The target was a DUF6762 family protein from Clostridiaceae.

Target sequence: MMEETTVILMERNKETGYLEKEINSYTLQENGNLVDGIYLVKENDTEIIHLKLTTDRDVEDSEFDAIYDNYNGEEFGEMITSIEEVDDTYNPTWEVVFPFIENRDIFQNKLQEVLNKHKEILDESEKITAEA

Starting antibody Fv, numbered sequentially along each chain: VH: QVQLVESGGGVVQPGRSLRLSCAASGFLFIDFGMHWVRQAPGKGLEWVAVMSYDGRNADYVDSVKGRFTISRDNSKNTLYLQMNRLRAEDTAVYYCARLRLGKVIDFYGPSTSAMDVWGQGTTVTVSS VL: DIQMTQSPSSLSASVGDRVTITCRASQGIYNSLGWYQQKPGKAPKRLIYAASNLSSGVPSRFSGSGSGTEFTLTISSVQPEDFVTYYCLQRRRLRYTFGGGTKVEIK

In silico complex, binder last:
Amino acid sequence: MMEETTVILMERNKETGYLEKEINSYTLQENGNLVDGIYLVKENDTEIIHLKLTTDRDVEDSEFDAIYDNYNGEEFGEMITSIEEVDDTYNPTWEVVFPFIENRDIFQNKLQEVLNKHKEILDESEKITAEA
Amino acid sequence: QVQLVESGGGVVQPGRSLRLSCAASGFLFIDFGMHWVRQAPGKGLEWVAVMSYDGRNADYVDSVKGRFTISRDNSKNTLYLQMNRLRAEDTAVYYCARLRLGKVIDFYGPSTSAMDVWGQGTTVTVSS
Amino acid sequence: DIQMTQSPSSLSASVGDRVTITCRASQGIYNSLGWYQQKPGKAPKRLIYAASNLSSGVPSRFSGSGSGTEFTLTISSVQPEDFVTYYCLQRRRLRYTFGGGTKVEIK
Repeated sequence: MMEETTVILMERNKETGYLEKEINSYTLQENGNLVDGIYLVKENDTEIIHLKLTTDRDVEDSEFDAIYDNYNGEEFGEMITSIEEVDDTYNPTWEVVFPFIENRDIFQNKLQEVLNKHKEILDESEKITAEA
Repeated sequence: QVQLVESGGGVVQPGRSLRLSCAASGFLFIDFGMHWVRQAPGKGLEWVAVMSYDGRNADYVDSVKGRFTISRDNSKNTLYLQMNRLRAEDTAVYYCARLRLGKVIDFYGPSTSAMDVWGQGTTVTVSS
Repeated sequence: DIQMTQSPSSLSASVGDRVTITCRASQGIYNSLGWYQQKPGKAPKRLIYAASNLSSGVPSRFSGSGSGTEFTLTISSVQPEDFVTYYCLQRRRLRYTFGGGTKVEIK
């Protein structure tokens, strides 16, 4: 079953952290339930995307560490600039950073690719966690 | 530049209440979970409480659970600790901290890694 | 809760000695362990994060090693300013816990 998710990209105010200016909206064809948040920040004349990605279920306390341990964020490669674990969250959560692309269709495809890669890495992590 | 400043400590009688504040500056407060850590006179460090960046995770050391409430006001870049039914054993220096837990992978260079940030502490004395 | 057993609780050393401090976790914490230094009357300062990474501005005589359940802070040649107290902190899963501390005293 196809499950579309619409995300609205907002510019985040650097000084307050609040989302203030709408940039555009995008449609994710699948895996949109894994998105915890997205925003754009302007830094040194560049526009940078911050995308928070999480799990599609509440993980058990006994699995929490193992899912992080087995999540291989290096598999993103050049798709992203950086990835970090988001501290102090209810479920395992990662924040990925990458450059914004002004062309709407190209950026929408980039978002879908990043999200699908996350799902792939997460599924492998959960598989390894279940086998231990 | 990056700074945490605690306030609200003082001398109070057992059973009374205090509210500690922690003012943050120089970083995007709304992106980070925040912690309280305390140290009784002559004793080691004790983790007390956390508030997640999104307000969904609040947890406490057992000895304060039900008496202490951690909260945050992101519009003021401020963390709070409401301390009710204070006991003599709550006497301590209370530190506000941004504790960096997770991995950072930067694909274009060395990680700039988030640093731990600690305030200077505020003293709470509970005595008759 | 993950218990952190830090040893020794105190030790005596002379300037130039190699000092080793150990923390043991009651369950695996991967590399989610930090080492902290605290001078009297001051807030703690992080020396080591993620078990082995030196924080900015920390002298190279400090090093951390270990993973899983066994972790070590080493001072290769103790200096006069190092005779203070050290703590480990596990930060893998809430609730977070400190080790009991190690006071390094001048012999």

All structures and binding changes described here were predicted by computation, and none was observed experimentally.

## Heavy-chain N57H and F107R

The first mutant combined heavy-chain N57H and F107R. N57, in CDR-H2, had only grazed the target's Y90, while F107, in CDR-H3, lay against E74, I80, T81 and S82 and paired its backbone with that of T81.

The predicted verdict was a greatly improved binder, and both mutations were carried forward. H57 packed against Y90. R107 kept the backbone pairing, rested on E78 and T81, and hydrogen-bonded to the backbone of G77. Elsewhere, light-chain R91 gained salt bridges to the target's E85 and D87, while heavy-chain S75 lost contact with its Y18. A ring beside Y90 and a positive charge near acidic residues were both plausible advantages, but their contributions could not be separated.

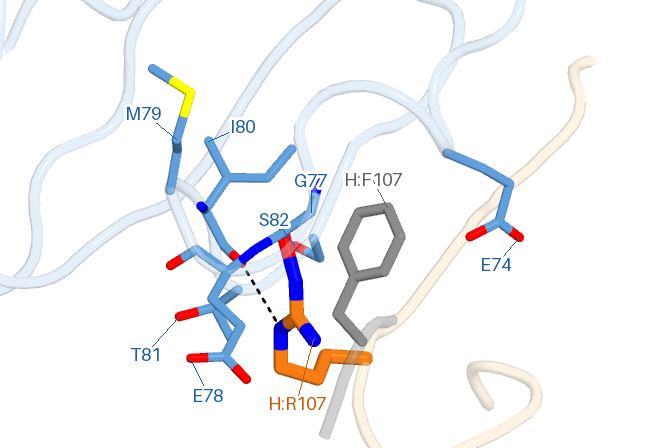
Heavy-chain F107R near target E74, G77, E78 and T81, with the old side chain gray, the new one orange and the target's residues blue. Dashes in these pictures mark polar contacts in a single prediction; a bond that most other predictions lack is treated as absent in the text.

## Heavy-chain L101K and light-chain N31Y

Heavy-chain L101, in CDR-H3, had hydrogen-bonded through its backbone to the target's D87, and light-chain N31, in CDR-L1, had hydrogen-bonded to D69.

With L101K and N31Y, the binder was expected to bind about as tightly as the best design so far, and neither was kept. K101 added a salt bridge to E85, whereas Y31 merely packed on D69. Heavy-chain G102 and K103 lost their backbone hydrogen bonds to the target, which may have cancelled the benefit of the added charge.

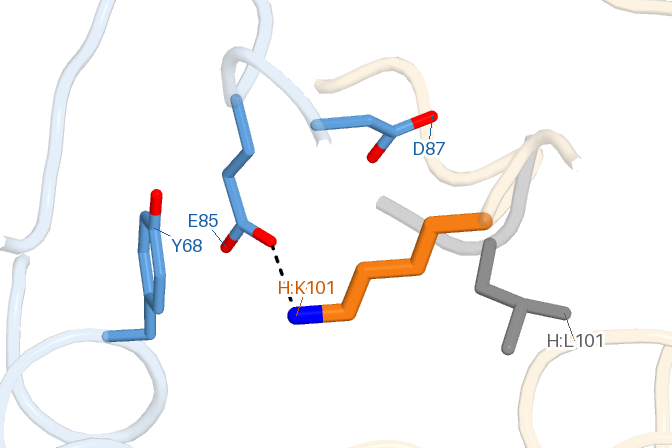
Heavy-chain L101K with target Y68, E85 and D87.

## Heavy-chain Y53F and light-chain Y30Q

Heavy-chain Y53, in CDR-H2, had hydrogen-bonded to the target's D36, and light-chain Y30, in CDR-L1, had lain against helical D65, A66 and D69.

The Y53F/Y30Q mutant was predicted to bind less avidly than the best design so far and was set aside. Lacking the hydroxyl, F53 lost the D36 bond and packed on K52, V86 and T89, while Q30 no longer reached A66. Heavy-chain L28 and I105 also lost packing, so the cost may have been spread across the interface.

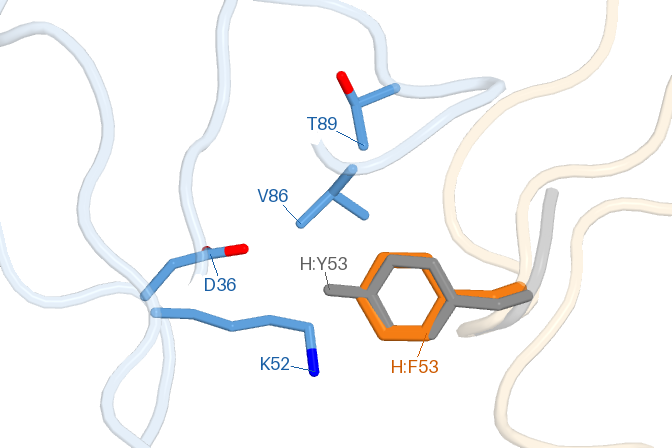
Heavy-chain Y53F with target D36, K52, V86 and T89.

## Heavy-chain R56S and I105F

Heavy-chain R56, in CDR-H2, had made no consistent contact. I105, in CDR-H3, had packed on the target's G73, E74 and I83 and paired its backbone with that of I83.

The computed verdict on R56S with I105F was an equivalent binder, and neither was retained. S56 also lacked a steady partner. F105 lost G73 and E74 but kept both the packing and the backbone pairing with I83, suggesting that these mattered more than the exact shape of the hydrophobic side chain.

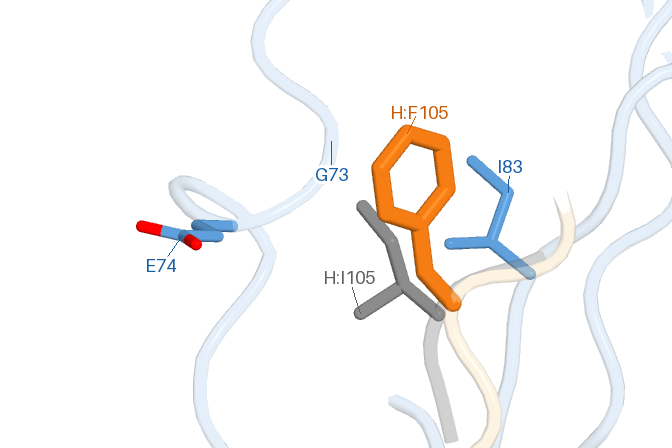
Heavy-chain I105F with target G73, E74 and I83.

## Heavy-chain G33N and R107K

Heavy-chain G33, in CDR-H1, had just brushed the target's D88, while R107 had engaged G77, E78 and T81.

With G33N and R107K, the binder was expected to bind far less tightly, and the pair was discarded. No reliable complex emerged, so new contacts could not be assigned. Asparagine may have crowded a space suited to glycine, or lysine may have been a poor substitute for arginine's broader hydrogen-bonding group.

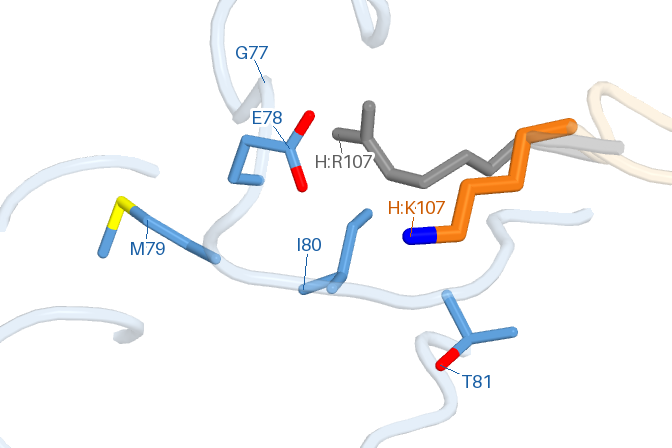
Heavy-chain R107K with target G77, E78 and T81.

## Heavy-chain G33D and light-chain Y96H

Heavy-chain G33D was paired with light-chain Y96H in CDR-L3. Both original residues had bordered the target's D88, the tyrosine hydrogen-bonding to it.

This mutant was predicted to bind much less avidly and was dropped. Its placement on the target was uncertain. Aspartate would have brought bulk and a like charge near D88, and the shorter histidine might not have reached it. Both G33 mutants were consistent with limited room there, although neither isolated that position.

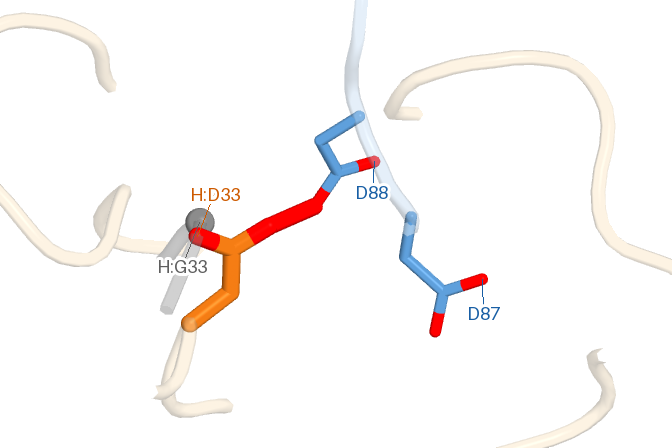
Heavy-chain G33D with target D87 and D88.

## Heavy-chain I30R and light-chain R93W

Heavy-chain I30, in CDR-H1, had rested on the target's G17. Light-chain R93, in CDR-L3, had formed a salt bridge with D61, hydrogen-bonded to the backbones of V59 and Y90, and packed on F64 and Y90.

For I30R with R93W, the predicted verdict was a severely impaired binder, and neither was kept. The binding geometry could not be established. Tryptophan could not have reproduced arginine's charge and spread of hydrogen bonds, a likely cause, though I30R may have contributed.

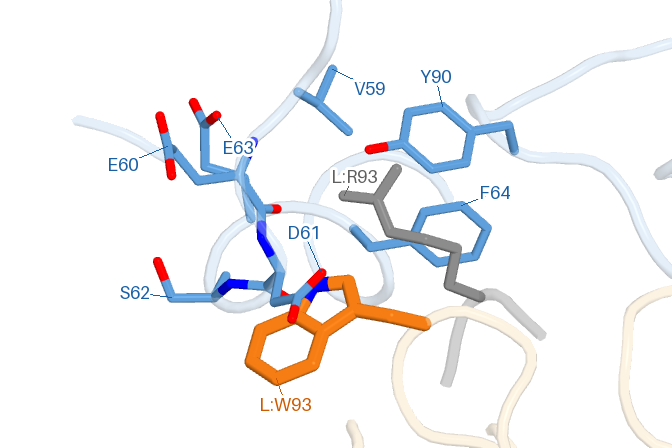
Light-chain R93W, laid onto the earlier design's pose, with target V59, D61, F64 and Y90.

## Heavy-chain L99V and light-chain R93F

Heavy-chain L99, in CDR-H3, had lightly touched the target's D87 and D88, while light-chain R93 had linked the region around D61 to Y90.

With L99V and R93F, binding was expected to be far weaker, and the mutant was rejected. It yielded no dependable pose. Phenylalanine offered a ring to aromatic neighbours but nothing to D61 or the backbone carbonyls, which probably mattered, although branched valine might also have disturbed CDR-H3.

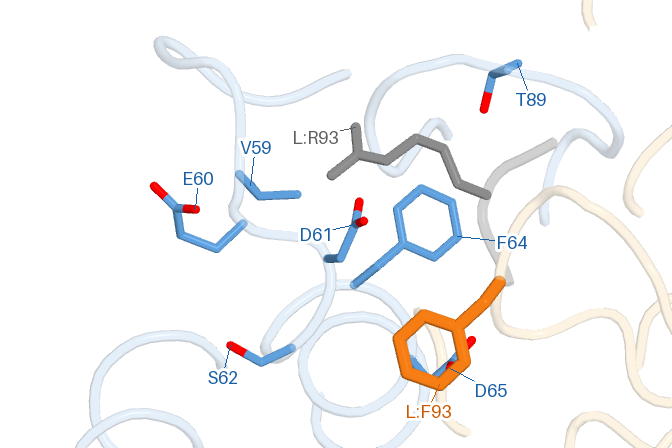
Light-chain R93F, laid onto the earlier design's pose, with target V59, D61 and F64.

## Heavy-chain H35R and light-chain R91L

Heavy-chain H35, in CDR-H1, had hydrogen-bonded to the target's D88, and light-chain R91, in CDR-L3, had formed salt bridges with E85 and D87.

The H35R/R91L mutant was predicted to bind far less avidly and was not pursued. No trustworthy complex was obtained. Leucine removed a charge facing the acidic residues, and arginine, despite its favorable charge, may have been too long for the space beside D88.

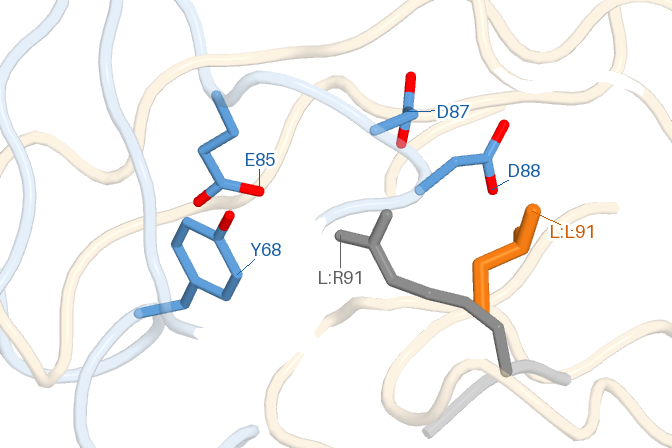
Light-chain R91L, laid onto the earlier design's pose, with target Y68, E85, D87 and D88.

## Light-chain Y30P and R93L

Light-chain Y30 had covered the target's D65, A66 and D69, and R93 had held D61 and the backbones of V59 and Y90.

The computed verdict on Y30P with R93L was a greatly impaired binder, and both were abandoned. The pose was again unresolved. Leucine could offer packing but no polar bonds, reinforcing the inference that R93 was important, though proline might also have distorted CDR-L1.

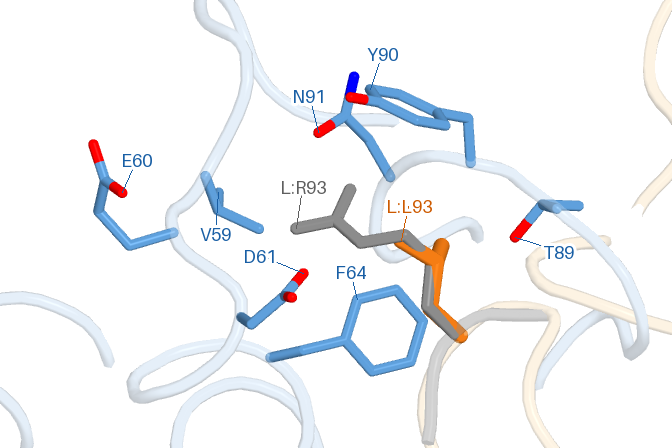
Light-chain R93L, laid onto the earlier design's pose, with target V59, D61, F64 and Y90.

## Heavy-chain Y53S and light-chain N31H

Heavy-chain Y53 had hydrogen-bonded to the target's D36, and light-chain N31 to D69.

With Y53S and N31H, the binder was expected to bind more tightly, and this became the best design so far. S53 gave up D36 and only skimmed D88. H31 packed on Y68, D69 and E85 and hydrogen-bonded to both acids, joining a target helix to a strand. A compact ring with polar nitrogens seemed well suited to that gap, although the effect of Y53S was not isolated.

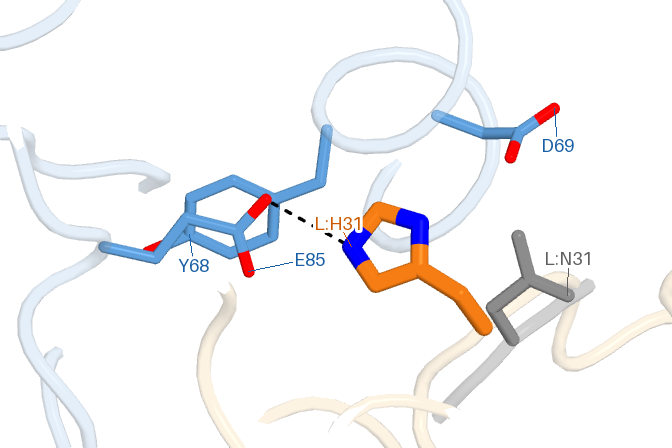
Light-chain N31H with target Y68, D69 and E85.

## Heavy-chain S53Y and light-chain H31R

Heavy-chain S53 had made only marginal contact with the target's D88, whereas light-chain H31 had spanned Y68, D69 and E85.

The S53Y/H31R mutant was predicted to bind less avidly than the best design so far and was set aside. Y53 regained the D36 bond and packed on K52, V86 and T89, but R31 only rested on D69. Positive charge apparently could not replace the fit of histidine, though the restored tyrosine may also have carried a cost.

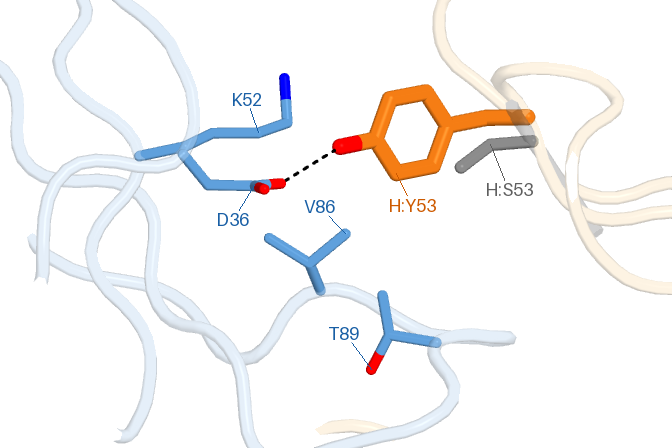
Heavy-chain S53Y with target D36, K52, V86 and T89.

## Light-chain Y30G and H31N

Light-chain Y30 and H31 had together covered the target's helix at D65, A66, Y68 and D69, with H31 also reaching E85.

For Y30G with H31N, the predicted verdict was an impaired binder, and neither was adopted. Both new residues scarcely reached D69. Since heavy-chain S53 was still present, the result suggested that CDR-L1's hold on the helix mattered, without showing which mutation cost more.

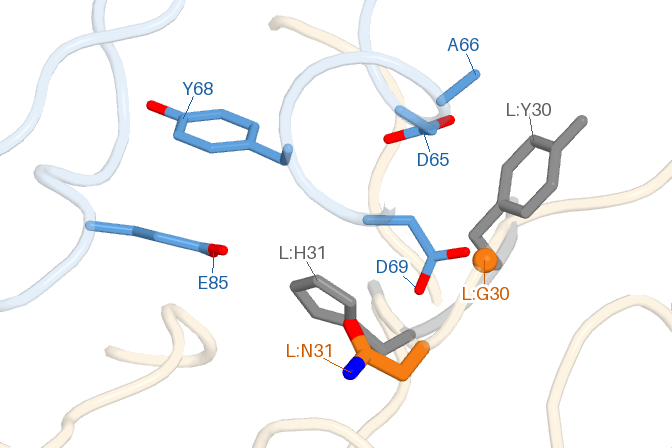
Light-chain H31N and Y30G with target D65, A66, Y68, D69 and E85.

## Heavy-chain L28Q and light-chain R93M

Heavy-chain L28, in CDR-H1, had packed along the target's loop from K14 to G17, and light-chain R93 had retained its bonds to V59, D61 and Y90.

With L28Q and R93M, the binder was expected to bind far less tightly, and the pair was discarded. No credible pose was found. Methionine was long and flexible like arginine but uncharged, which pointed again to arginine's polar tip, though L28Q may have added to the loss.

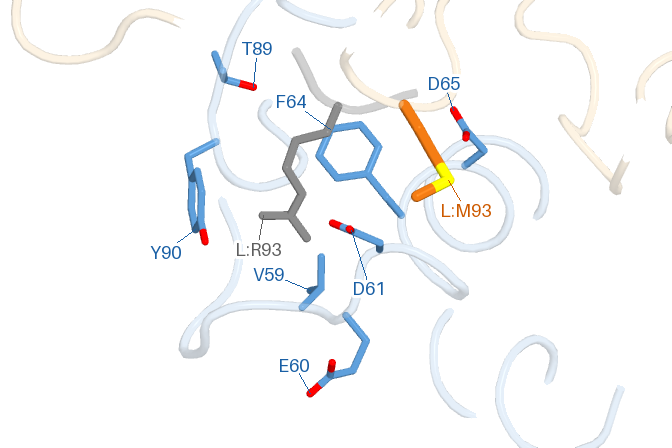
Light-chain R93M, laid onto the earlier design's pose, with target V59, D61, F64 and Y90.

## Heavy-chain D106Q and light-chain Y30A

Heavy-chain D106, in CDR-H3, had packed on the target's S82, and light-chain Y30 on D65, A66 and D69.

The D106Q/Y30A mutant was predicted to bind about as avidly as the best design so far and was not carried forward. Q106 only grazed T81 and S82, while A30 still packed on D65 and D69. The tyrosine ring therefore seemed dispensable, unless removing a negative charge near this acidic target had offset its loss.

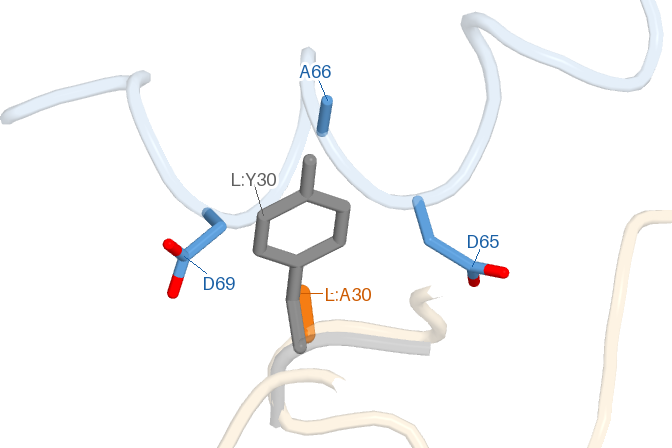
Light-chain Y30A with target D65, A66 and D69.

## The final design and the target's preferences

The best design overall carried heavy-chain Y53S, N57H and F107R and light-chain N31H. It had a confidently modelled interface and was predicted to bind far better than the starting antibody.

Final sequence: VH: QVQLVESGGGVVQPGRSLRLSCAASGFLFIDFGMHWVRQAPGKGLEWVAVMSSDGRHADYVDSVKGRFTISRDNSKNTLYLQMNRLRAEDTAVYYCARLRLGKVIDRYGPSTSAMDVWGQGTTVTVSS VL: DIQMTQSPSSLSASVGDRVTITCRASQGIYHSLGWYQQKPGKAPKRLIYAASNLSSGVPSRFSGSGSGTEFTLTISSVQPEDFVTYYCLQRRRLRYTFGGGTKVEIK

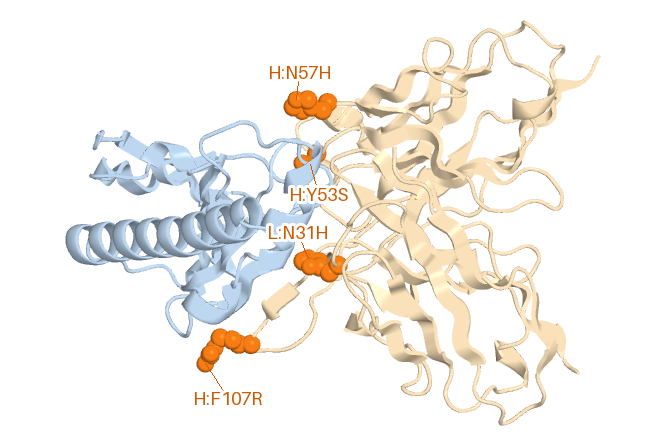
The whole final complex, with the target pale blue, the binder pale orange and the side chains that differ from the start as orange spheres.

The predictions favored a binder that met this acidic surface with well-placed positive charges and hydrogen-bond donors. Light-chain R93 appeared especially important, since every mutant replacing it lost a reliable pose, albeit always alongside another mutation. Light-chain R91 and R92 and heavy-chain R100 supplied salt bridges to the target's D65, E84 and D87, while heavy-chain H35 and light-chain Y96 hydrogen-bonded to D88. Heavy-chain K103, I105 and R107 paired their backbones with the target's strand from T81 to E85, with isoleucine or phenylalanine tolerated at 105.

The favored combinations also placed histidine at light-chain 31, between D69 and E85, histidine at heavy-chain 57 against Y90, arginine at heavy-chain 107 and serine at heavy-chain 53. Within the limits of paired mutations, the predictions argued against hydrophobic replacements for light-chain R91 or R93, larger side chains at heavy-chain 33 or 35, and stripping CDR-L1 of its contacts with the helix. Added positive charge did not by itself ensure a predicted gain, and seemed most useful where it fitted without disturbing existing hydrogen bonds.